# Side-chain substitutions in a minibinder against NatC

The target was NatC, a eukaryotic enzyme that acetylates the N-terminal methionine of proteins, and the binder was a 90-residue helical miniprotein.

Target sequence: MSNSAEAKVDPISYVSYESEVQLPAIVSLIENDLSEPYSIYTYRYFIHNWPKLCFLAMDKDTCVGVIICKLDPHKDRMRGYIAMLAVAKDYRKRSIGTRLVEEAVLAMKHQNADEIVLETEYTNQGAMSLYQRLGFIKDKRLYRYYLNGIDAFRLKLFCNTMVS

Starting binder sequence: DEVDELVAAMMWYVRRTQDADDYSQENVDLIFDFIFKQLGNEKVKDDLNEAKDVVSDFLKNNKPKSEYPKLRKELKKKAKKIFKKIKESQ

Predicted complex (target, then binder):
């Protein structure tokens, strides 16, 4: 049985990126949340090379959340990277962000990720709580990482160190 | 516009690479190969390589963030030349 029973209880469905038709909604959603400008080349870099690591949260035909990731070799291991996570303001506090991260983590683990990393503003307690609850730990603090001069925390999830 | 989009992508890459202390020439080559494929025009390969050389030099010498405005201006000049050539070749 797939996750469709959970989608039936929760009207939000979670699907992977499939075509450029979806891109304007993705861009709009992310730009509303971020102060950093991202170019179309940056979006396309992620979604054209790793479309199955980009998930959309859909309320019927409306995209209300998105996560964008990549997975590529880093030194002697495979490193997943969560580049973006955005949820529409009116849809927050419904665990959509958590579900998006869970989908991405599972997909990256299925593609043999050894670790998954991301950066978030050091003051973003909501994001910190979400990721830490999913097993991410603080790896380091990056000084003035963002254009607005805010530090970042790099968070890391070890995918296979405990039981694999 | 398309010039601003290309410049933003290159500046995004520079900033992320410096902040993560993650420079490798292989990664620079890979992202510029992707940009080249997105542009879809063989006539601008040398012009895009000029922009790549500017980015590579900036990262290799670990130039400071205070030089970002100057870097952005130079990359914008390169991007304008690229799109002028694309327009002229169509």
């Amino acid at each position: 049985m797939s996750n469709s029973a959970e989608a039936k209880v929760d009207p939000i469905s979670y699907v992977s990126y499939e075509s450029e038709v979806q891109l304007p909604a993705i861009v709009s959603l992310i730009e509303n949340d971020l102060s950093e400008p991202y170019s179309i080349y940056t979006y396309r870099y992620f979604i054209h090379n790793w479309p199955k690591l980009c998930f959309l949260a859909m309320d019927k035909d409306t995209c209300v959340g998105v996560i964008i990731c990549k997975l590529d070799p880093h030194k002697d291991r495979m490193r997943g990277y969560i580049a973006m996570l955005a949820v529409a303001k009116d849809y927050r506090k419904r665990s959509i962000g958590t579900r998006l991260v869970e989908e991405a983590v599972l997909a990256m683990k299925h593609q043999n990720a050894d670790e998954i990393v991301l950066e978030t503003e050091y003051t973003n307690q909501g994001a910190m709580s979400l990721y830490q609850r999913l097993g991410f730990i603080k790896d380091k603090r990056l000084y003035r990482y963002y254009l607005n001069g805010i530090d970042a925390f790099r968070l890391k999830l070890f995918c296979n160190t405990m039981v694999s | 516009d398309e010039v601003d989009e290309l410049v933003a992508a290159m500046m995004w890459y520079v900033r992320r690479t410096q902040d993560a202390d993650d420079y490798s020439q292989e990664n620079v080559d890979l992202i510029f190969d992707f940009i080249f494929k997105q542009l879809g025009n063989e006539k601008v390969k040398d012009d895009l390589n000029e922009a790549k050389d500017v980015v590579s030099d900036f990262l290799k010498n670990n130039k400071p963030k205070s030089e970002y405005p100057k870097l952005r201006k130079e990359l914008k000049k390169k991007a304008k030349k690229i799109f002028k050539k694309i327009k002229e070749s169509q």

The site centered on the target's Tyr38, Tyr41, Tyr45 and Phe46, aromatic residues on a loop and its adjoining helix. Helices 1 and 2 of the binder lay against them, and helix 1 also reached the target's acidic Glu36 and Glu119. All structures and binding effects described here were computed, not measured.

## Leucine in place of Ala8

At first pass, leucine in place of Ala8 seemed to help predicted binding. On binder helix 1, alanine had only grazed the target's Ser39, whereas leucine rested against its Pro37, Tyr38 and Ser39. The larger nonpolar side chain probably filled spare room along this loop. This candidate became the best design so far.

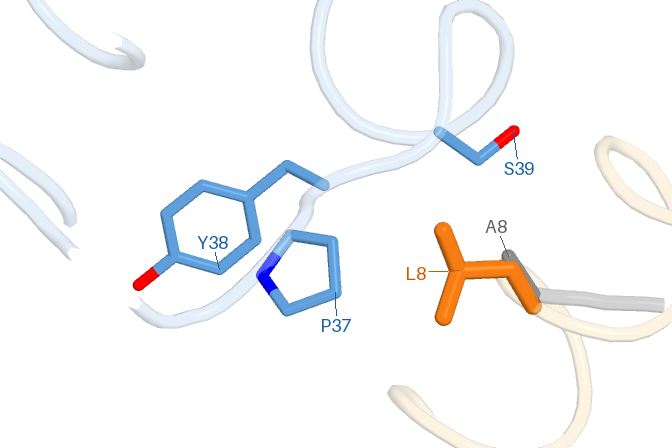
Leucine (orange) in place of Ala8 (gray), with the target's Pro37, Tyr38 and Ser39 in blue. Only one of the repeated predictions is pictured each time, with dashes for its possible hydrogen bonds; the text follows the consensus of the predictions, so the two can differ.

## Arginine in place of Leu6, glycine in place of Arg15

With arginine in place of Leu6 and glycine in place of Arg15, the binder's predicted hold loosened sharply. On helix 1, Leu6 had touched the target's Tyr41, while Arg15 engaged its Glu36, Leu147 and Tyr145 backbone. The candidate had no reliable bound structure and was dropped. Glycine cannot form a salt bridge and tends to destabilize helices, but either substitution could have been responsible.

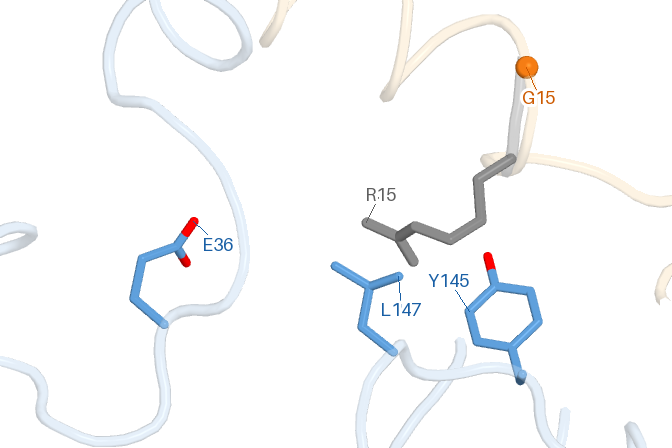
Glycine in place of Arg15, with the target's Glu36, Tyr145 and Leu147.

## Serine in place of Asp22, leucine in place of Phe34

In the candidate with serine in place of Asp22 and leucine in place of Phe34, the modelled interaction was greatly weakened. Loop position 22 still brushed the target's His74, and position 34, on helix 2, still met its Arg44, Tyr45 and His48. The binder's Arg15 and Lys65 lost hydrogen bonds to the target backbone, but contacts at the substituted positions did not explain the decline. Neither substitution was kept.

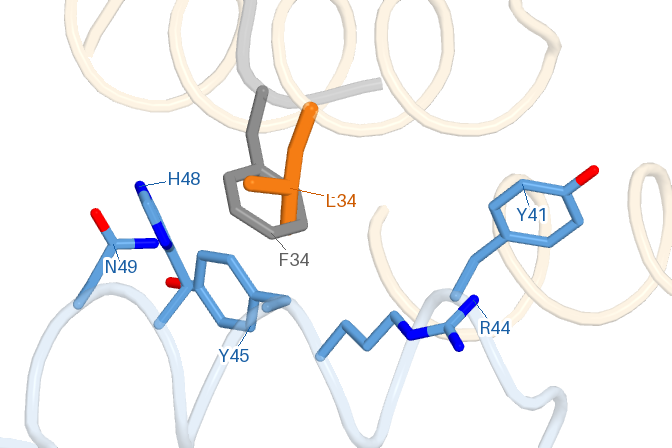
Leucine in place of Phe34, with target residues including Arg44, Tyr45 and His48.

## Arginine in place of Glu5, lysine in place of Ile35

Arginine in place of Glu5 and lysine in place of Ile35 were predicted to leave affinity far below that of the best design so far. Glu5, on helix 1, had hydrogen-bonded to the target's Ser39 and Ile40 backbone, and Ile35, on helix 2, had leaned on its Tyr41. Positive charges may suit neither spot, though no dependable pose emerged to show this. The pair was discarded.

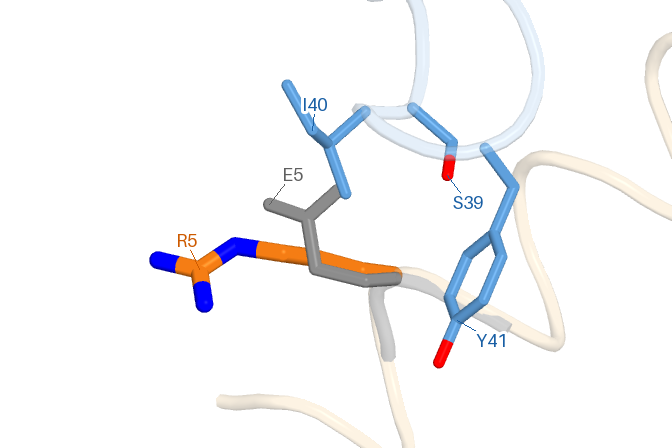
Arginine in place of Glu5, overlaid on the earlier pose beside the target's Ser39, Ile40 and Tyr41.

## Glutamate in place of Ile31

The computed verdict on glutamate in place of Ile31 was much weaker binding. This helix 2 isoleucine had lain against the target's Tyr45, and the candidate could not be placed with confidence. Burying a carboxylate against an aromatic ring is probably costly, and isoleucine stayed.

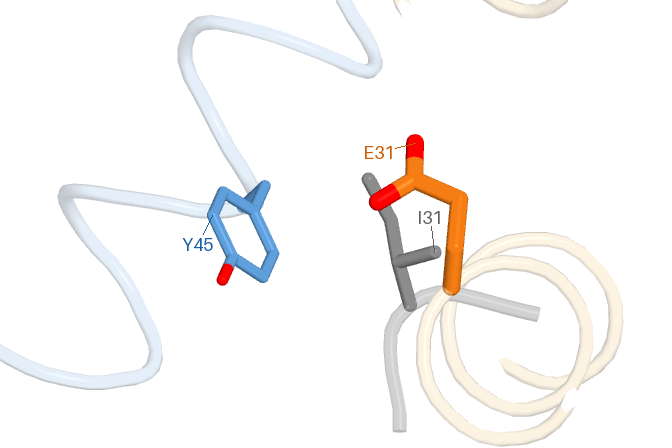
Glutamate in place of Ile31, beside the target's Tyr45.

## Aspartate in place of Gln38

Aspartate in place of Gln38 appeared to hurt predicted binding badly. It kept this helix 2 position's contact with the target's Tyr41 and added a salt bridge to its Arg44. Perhaps that pairing could not repay the cost of stripping water from a short, charged side chain. Glutamine was retained.

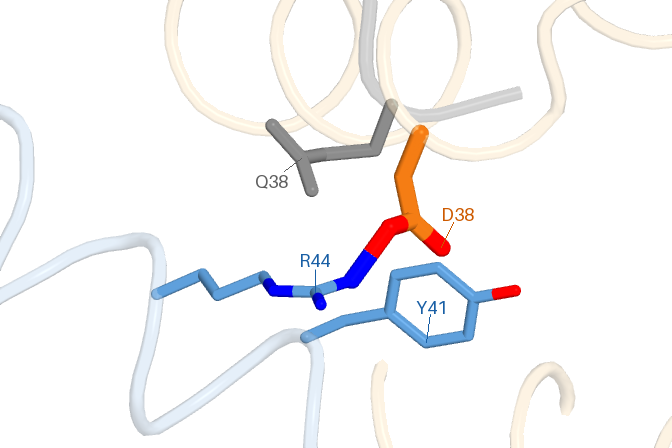
Aspartate in place of Gln38, with the target's Tyr41 and Arg44.

## Tryptophan in place of Glu5

With tryptophan in place of Glu5, the modelled grip slackened greatly. No trustworthy pose remained, and the substitution was rejected. Tryptophan's ring cannot accept hydrogen bonds as glutamate could at the target's Ser39 and Ile40 backbone, which suggests that bulk is no replacement for those polar contacts.

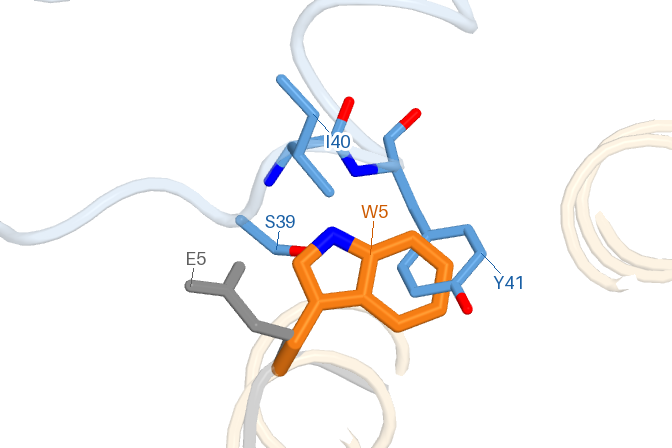
Tryptophan in place of Glu5, overlaid on the earlier pose beside the target's Ser39, Ile40 and Tyr41.

## Histidine in place of Leu8, aspartate in place of Ile35

In the candidate with histidine in place of Leu8 and aspartate in place of Ile35, the predicted interaction was far weaker. Histidine stayed against the target's Tyr38 and Ser39 and hydrogen-bonded to its Pro37 backbone. Aspartate lost touch with the target's Tyr41, and the binder's Lys65 lost its hydrogen bond. Reduced nonpolar packing at either position is a plausible cause. Both substitutions were dropped.

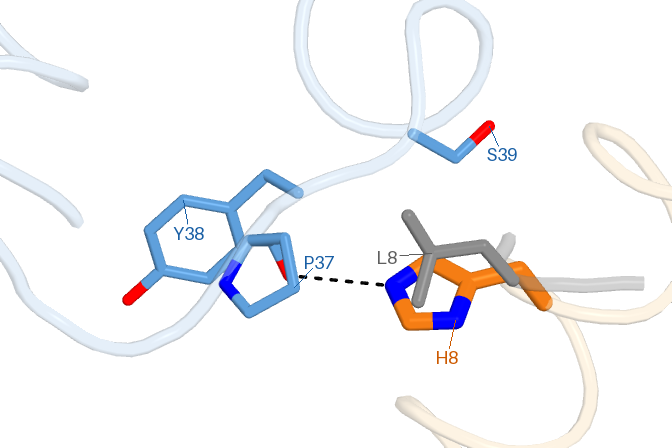
Histidine in place of Leu8, with the target's Pro37, Tyr38 and Ser39.

## Arginine in place of Lys65

Arginine in place of Lys65 was predicted to roughly preserve affinity. Lysine, on helix 4, had hydrogen-bonded to the backbone of the target's Arg144, while arginine only skimmed that residue and neighboring Tyr145. The bond may be dispensable, or a new contact between the binder's Asp22 and the target's His74 may have compensated. The best design so far kept lysine.

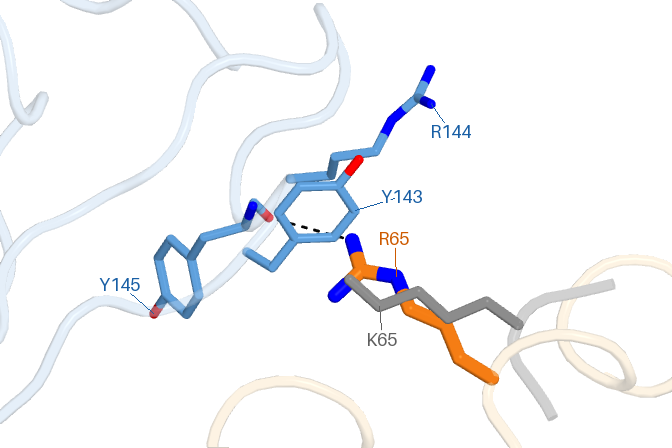
Arginine in place of Lys65, with the target's Tyr143, Arg144 and Tyr145.

## Glutamine in place of Trp12

For glutamine in place of Trp12, the verdict was a large loss of predicted binding. From helix 1, tryptophan had spanned the target's Tyr38, Thr42 and Phe46, a surface that the smaller, polar glutamine probably could not cover. The candidate's placement was uncertain, and tryptophan stayed.

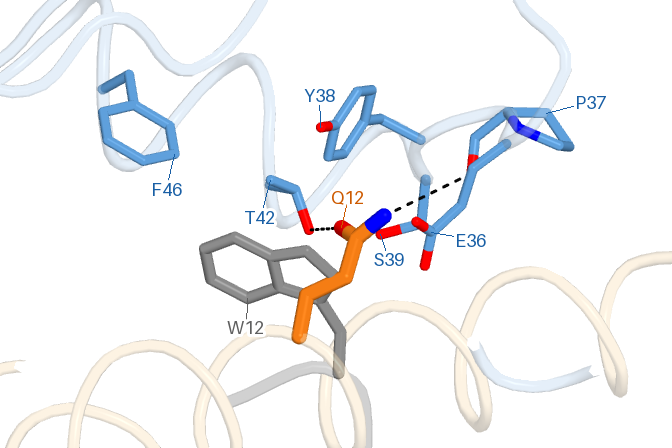
Glutamine in place of Trp12, with target residues including Tyr38, Thr42 and Phe46.

## Asparagine in place of Gln38

Asparagine in place of Gln38 seemed to hurt computed binding. It touched the target's Tyr41 and hydrogen-bonded to its Arg44, while the binder's Lys65 lost its hydrogen bond. Asparagine and aspartate are both one carbon shorter than glutamine, so reach may matter here, with aspartate's charge perhaps adding a further penalty. Glutamine again remained.

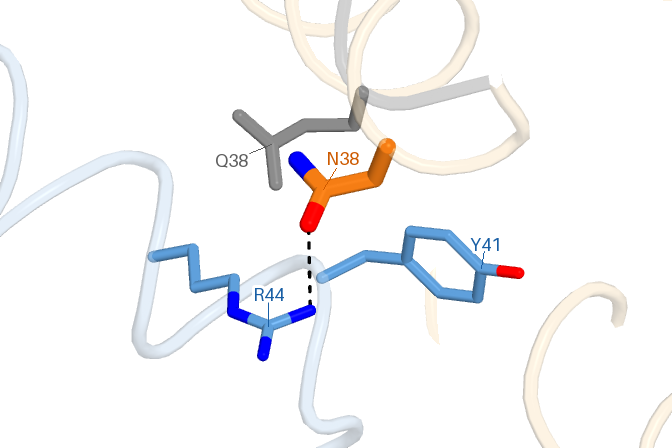
Asparagine in place of Gln38, with the target's Tyr41 and Arg44.

## Phenylalanine in place of Glu5, lysine in place of Arg15

With phenylalanine in place of Glu5 and lysine in place of Arg15, the expected hold became far looser. The candidate lacked a convincing pose and was set aside. Phenylalanine cannot make glutamate's side-chain hydrogen bonds, and lysine, though still positive, may not bridge the target's Glu36 and Tyr145 as arginine did. Their effects could not be separated.

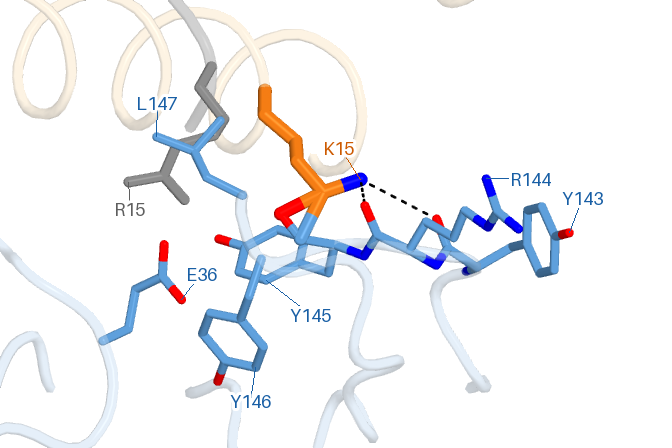
Lysine in place of Arg15, with target residues including Glu36, Tyr145 and Leu147.

## Leucine in place of Ala20, alanine in place of Phe34

In the candidate with leucine in place of Ala20 and alanine in place of Phe34, the modelled interaction was about the same. Position 20, on helix 1, exchanged a faint touch on the target's Arg154 for packing against its Tyr145. Position 34 kept the target's Tyr45 but lost its Arg44 and His48, and the binder's Lys65 hydrogen bond disappeared. Gains may have offset losses, and the pair was not carried forward.

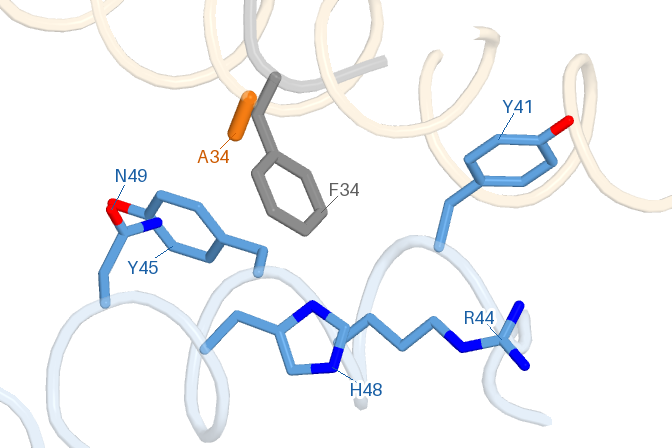
Alanine in place of Phe34, with target residues including Arg44, Tyr45 and His48.

## Phenylalanine in place of Leu39

Phenylalanine in place of Leu39 was predicted to reduce affinity. Either side chain reached the target's Tyr41 from helix 2, but with phenylalanine, the binder's Leu6 and Ile35 no longer did. The ring may have crowded out its neighbors. Leucine stayed.

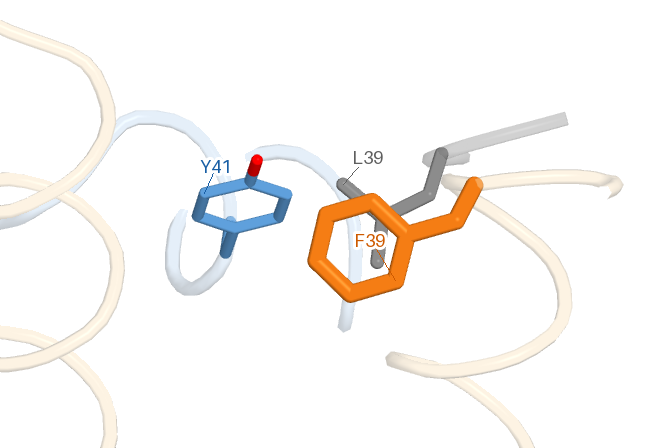
Phenylalanine in place of Leu39, beside the target's Tyr41.

## Phenylalanine in place of Leu30 and Ile31

The verdict on phenylalanine in place of both Leu30 and Ile31 was much stronger predicted binding. On helix 2, Leu30 had made no lasting contact, but Phe30 reached the target's Tyr45, Asn49 and Trp50, while Phe31 maintained the contact with Tyr45. The binder's Trp12 now met that tyrosine too, and its Asp22 hydrogen-bonded to the target's His74. A larger aromatic cluster probably helped, although neither substitution was tested alone. The candidate became the best design so far.

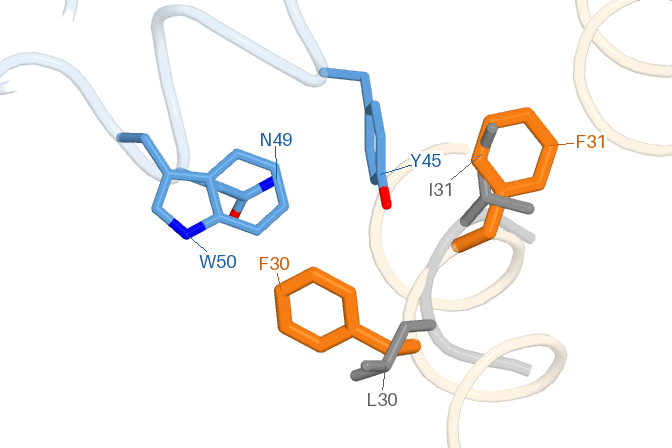
Phenylalanine in place of Leu30 and Ile31, with the target's Tyr45, Asn49 and Trp50.

## Alanine in place of Asp19, glutamate in place of Asp47

Alanine in place of Asp19 with glutamate in place of Asp47 looked about neutral for predicted binding. On helix 1, alanine preserved contact with the target's Tyr145 and added a backbone hydrogen bond to its Arg154. Position 47, on helix 3, had no persistent contact either way. The binder's Lys65 gained a hydrogen bond to the target's Tyr143 backbone, but the extra bonds brought no evident benefit. Neither substitution was kept.

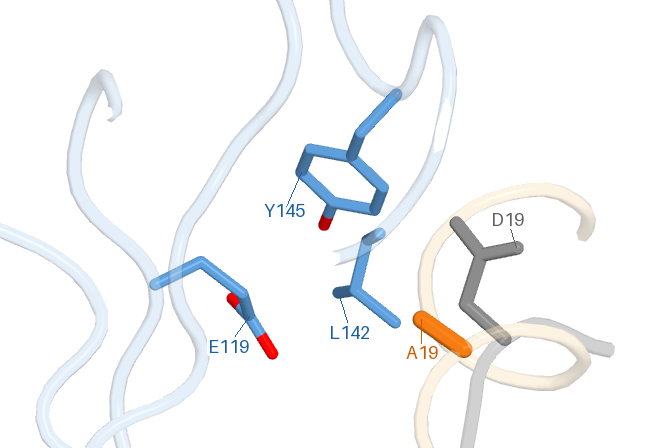
Alanine in place of Asp19, with the target's Glu119, Leu142 and Tyr145.

## Lysine in place of Asn27

Lysine in place of Asn27, compared with the best design so far, was predicted to enhance affinity. Asparagine, on helix 2, had not consistently reached the target. Lysine formed a salt bridge with the target's Asp72 and a hydrogen bond to its Pro73 backbone, so both length and positive charge probably suited this spot. The substitution was kept.

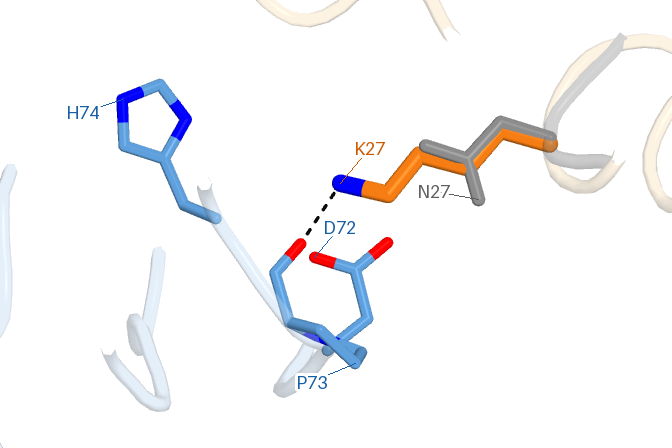
Lysine in place of Asn27, with the target's Asp72, Pro73 and His74.

## What this target wants from a binder

The best design overall combined Leu8, Lys27, Phe30 and Phe31. It was predicted to bind far better than the start, with a confidently modelled interface.

Final binder sequence: DEVDELVLAMMWYVRRTQDADDYSQEKVDFFFDFIFKQLGNEKVKDDLNEAKDVVSDFLKNNKPKSEYPKLRKELKKKAKKIFKKIKESQ

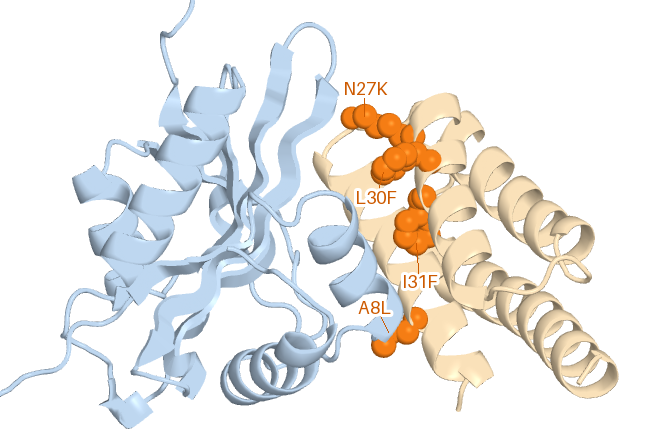
The final complex, with the target pale blue, the binder pale orange and side chains that differ from the start as orange spheres.

On binder helix 1, the predictions favor glutamate at position 5 for hydrogen bonds to the target's Ser39 and Ile40, leucine at 8 against the adjoining loop, and tryptophan at 12 across the aromatic patch. The binder's Arg15 and Arg16 pair with the target's Glu36 and Glu119, though neither arginine was tested alone.

On helix 2, they favor phenylalanines together at 30 and 31 around the target's Tyr45, and lysine at 27 facing its Asp72. The binder's Ile35, Gln38 and Leu39, together with Leu6, surround the target's Tyr41. Binder positions 19, 47 and 65 appear more tolerant.

The predictions argue against replacing the binder's Glu5 with a bulky residue, trading Trp12 for a smaller polar one, putting charges in the nonpolar contacts, shortening Gln38 or enlarging Leu39. They favor extending the interface while preserving the packing already there.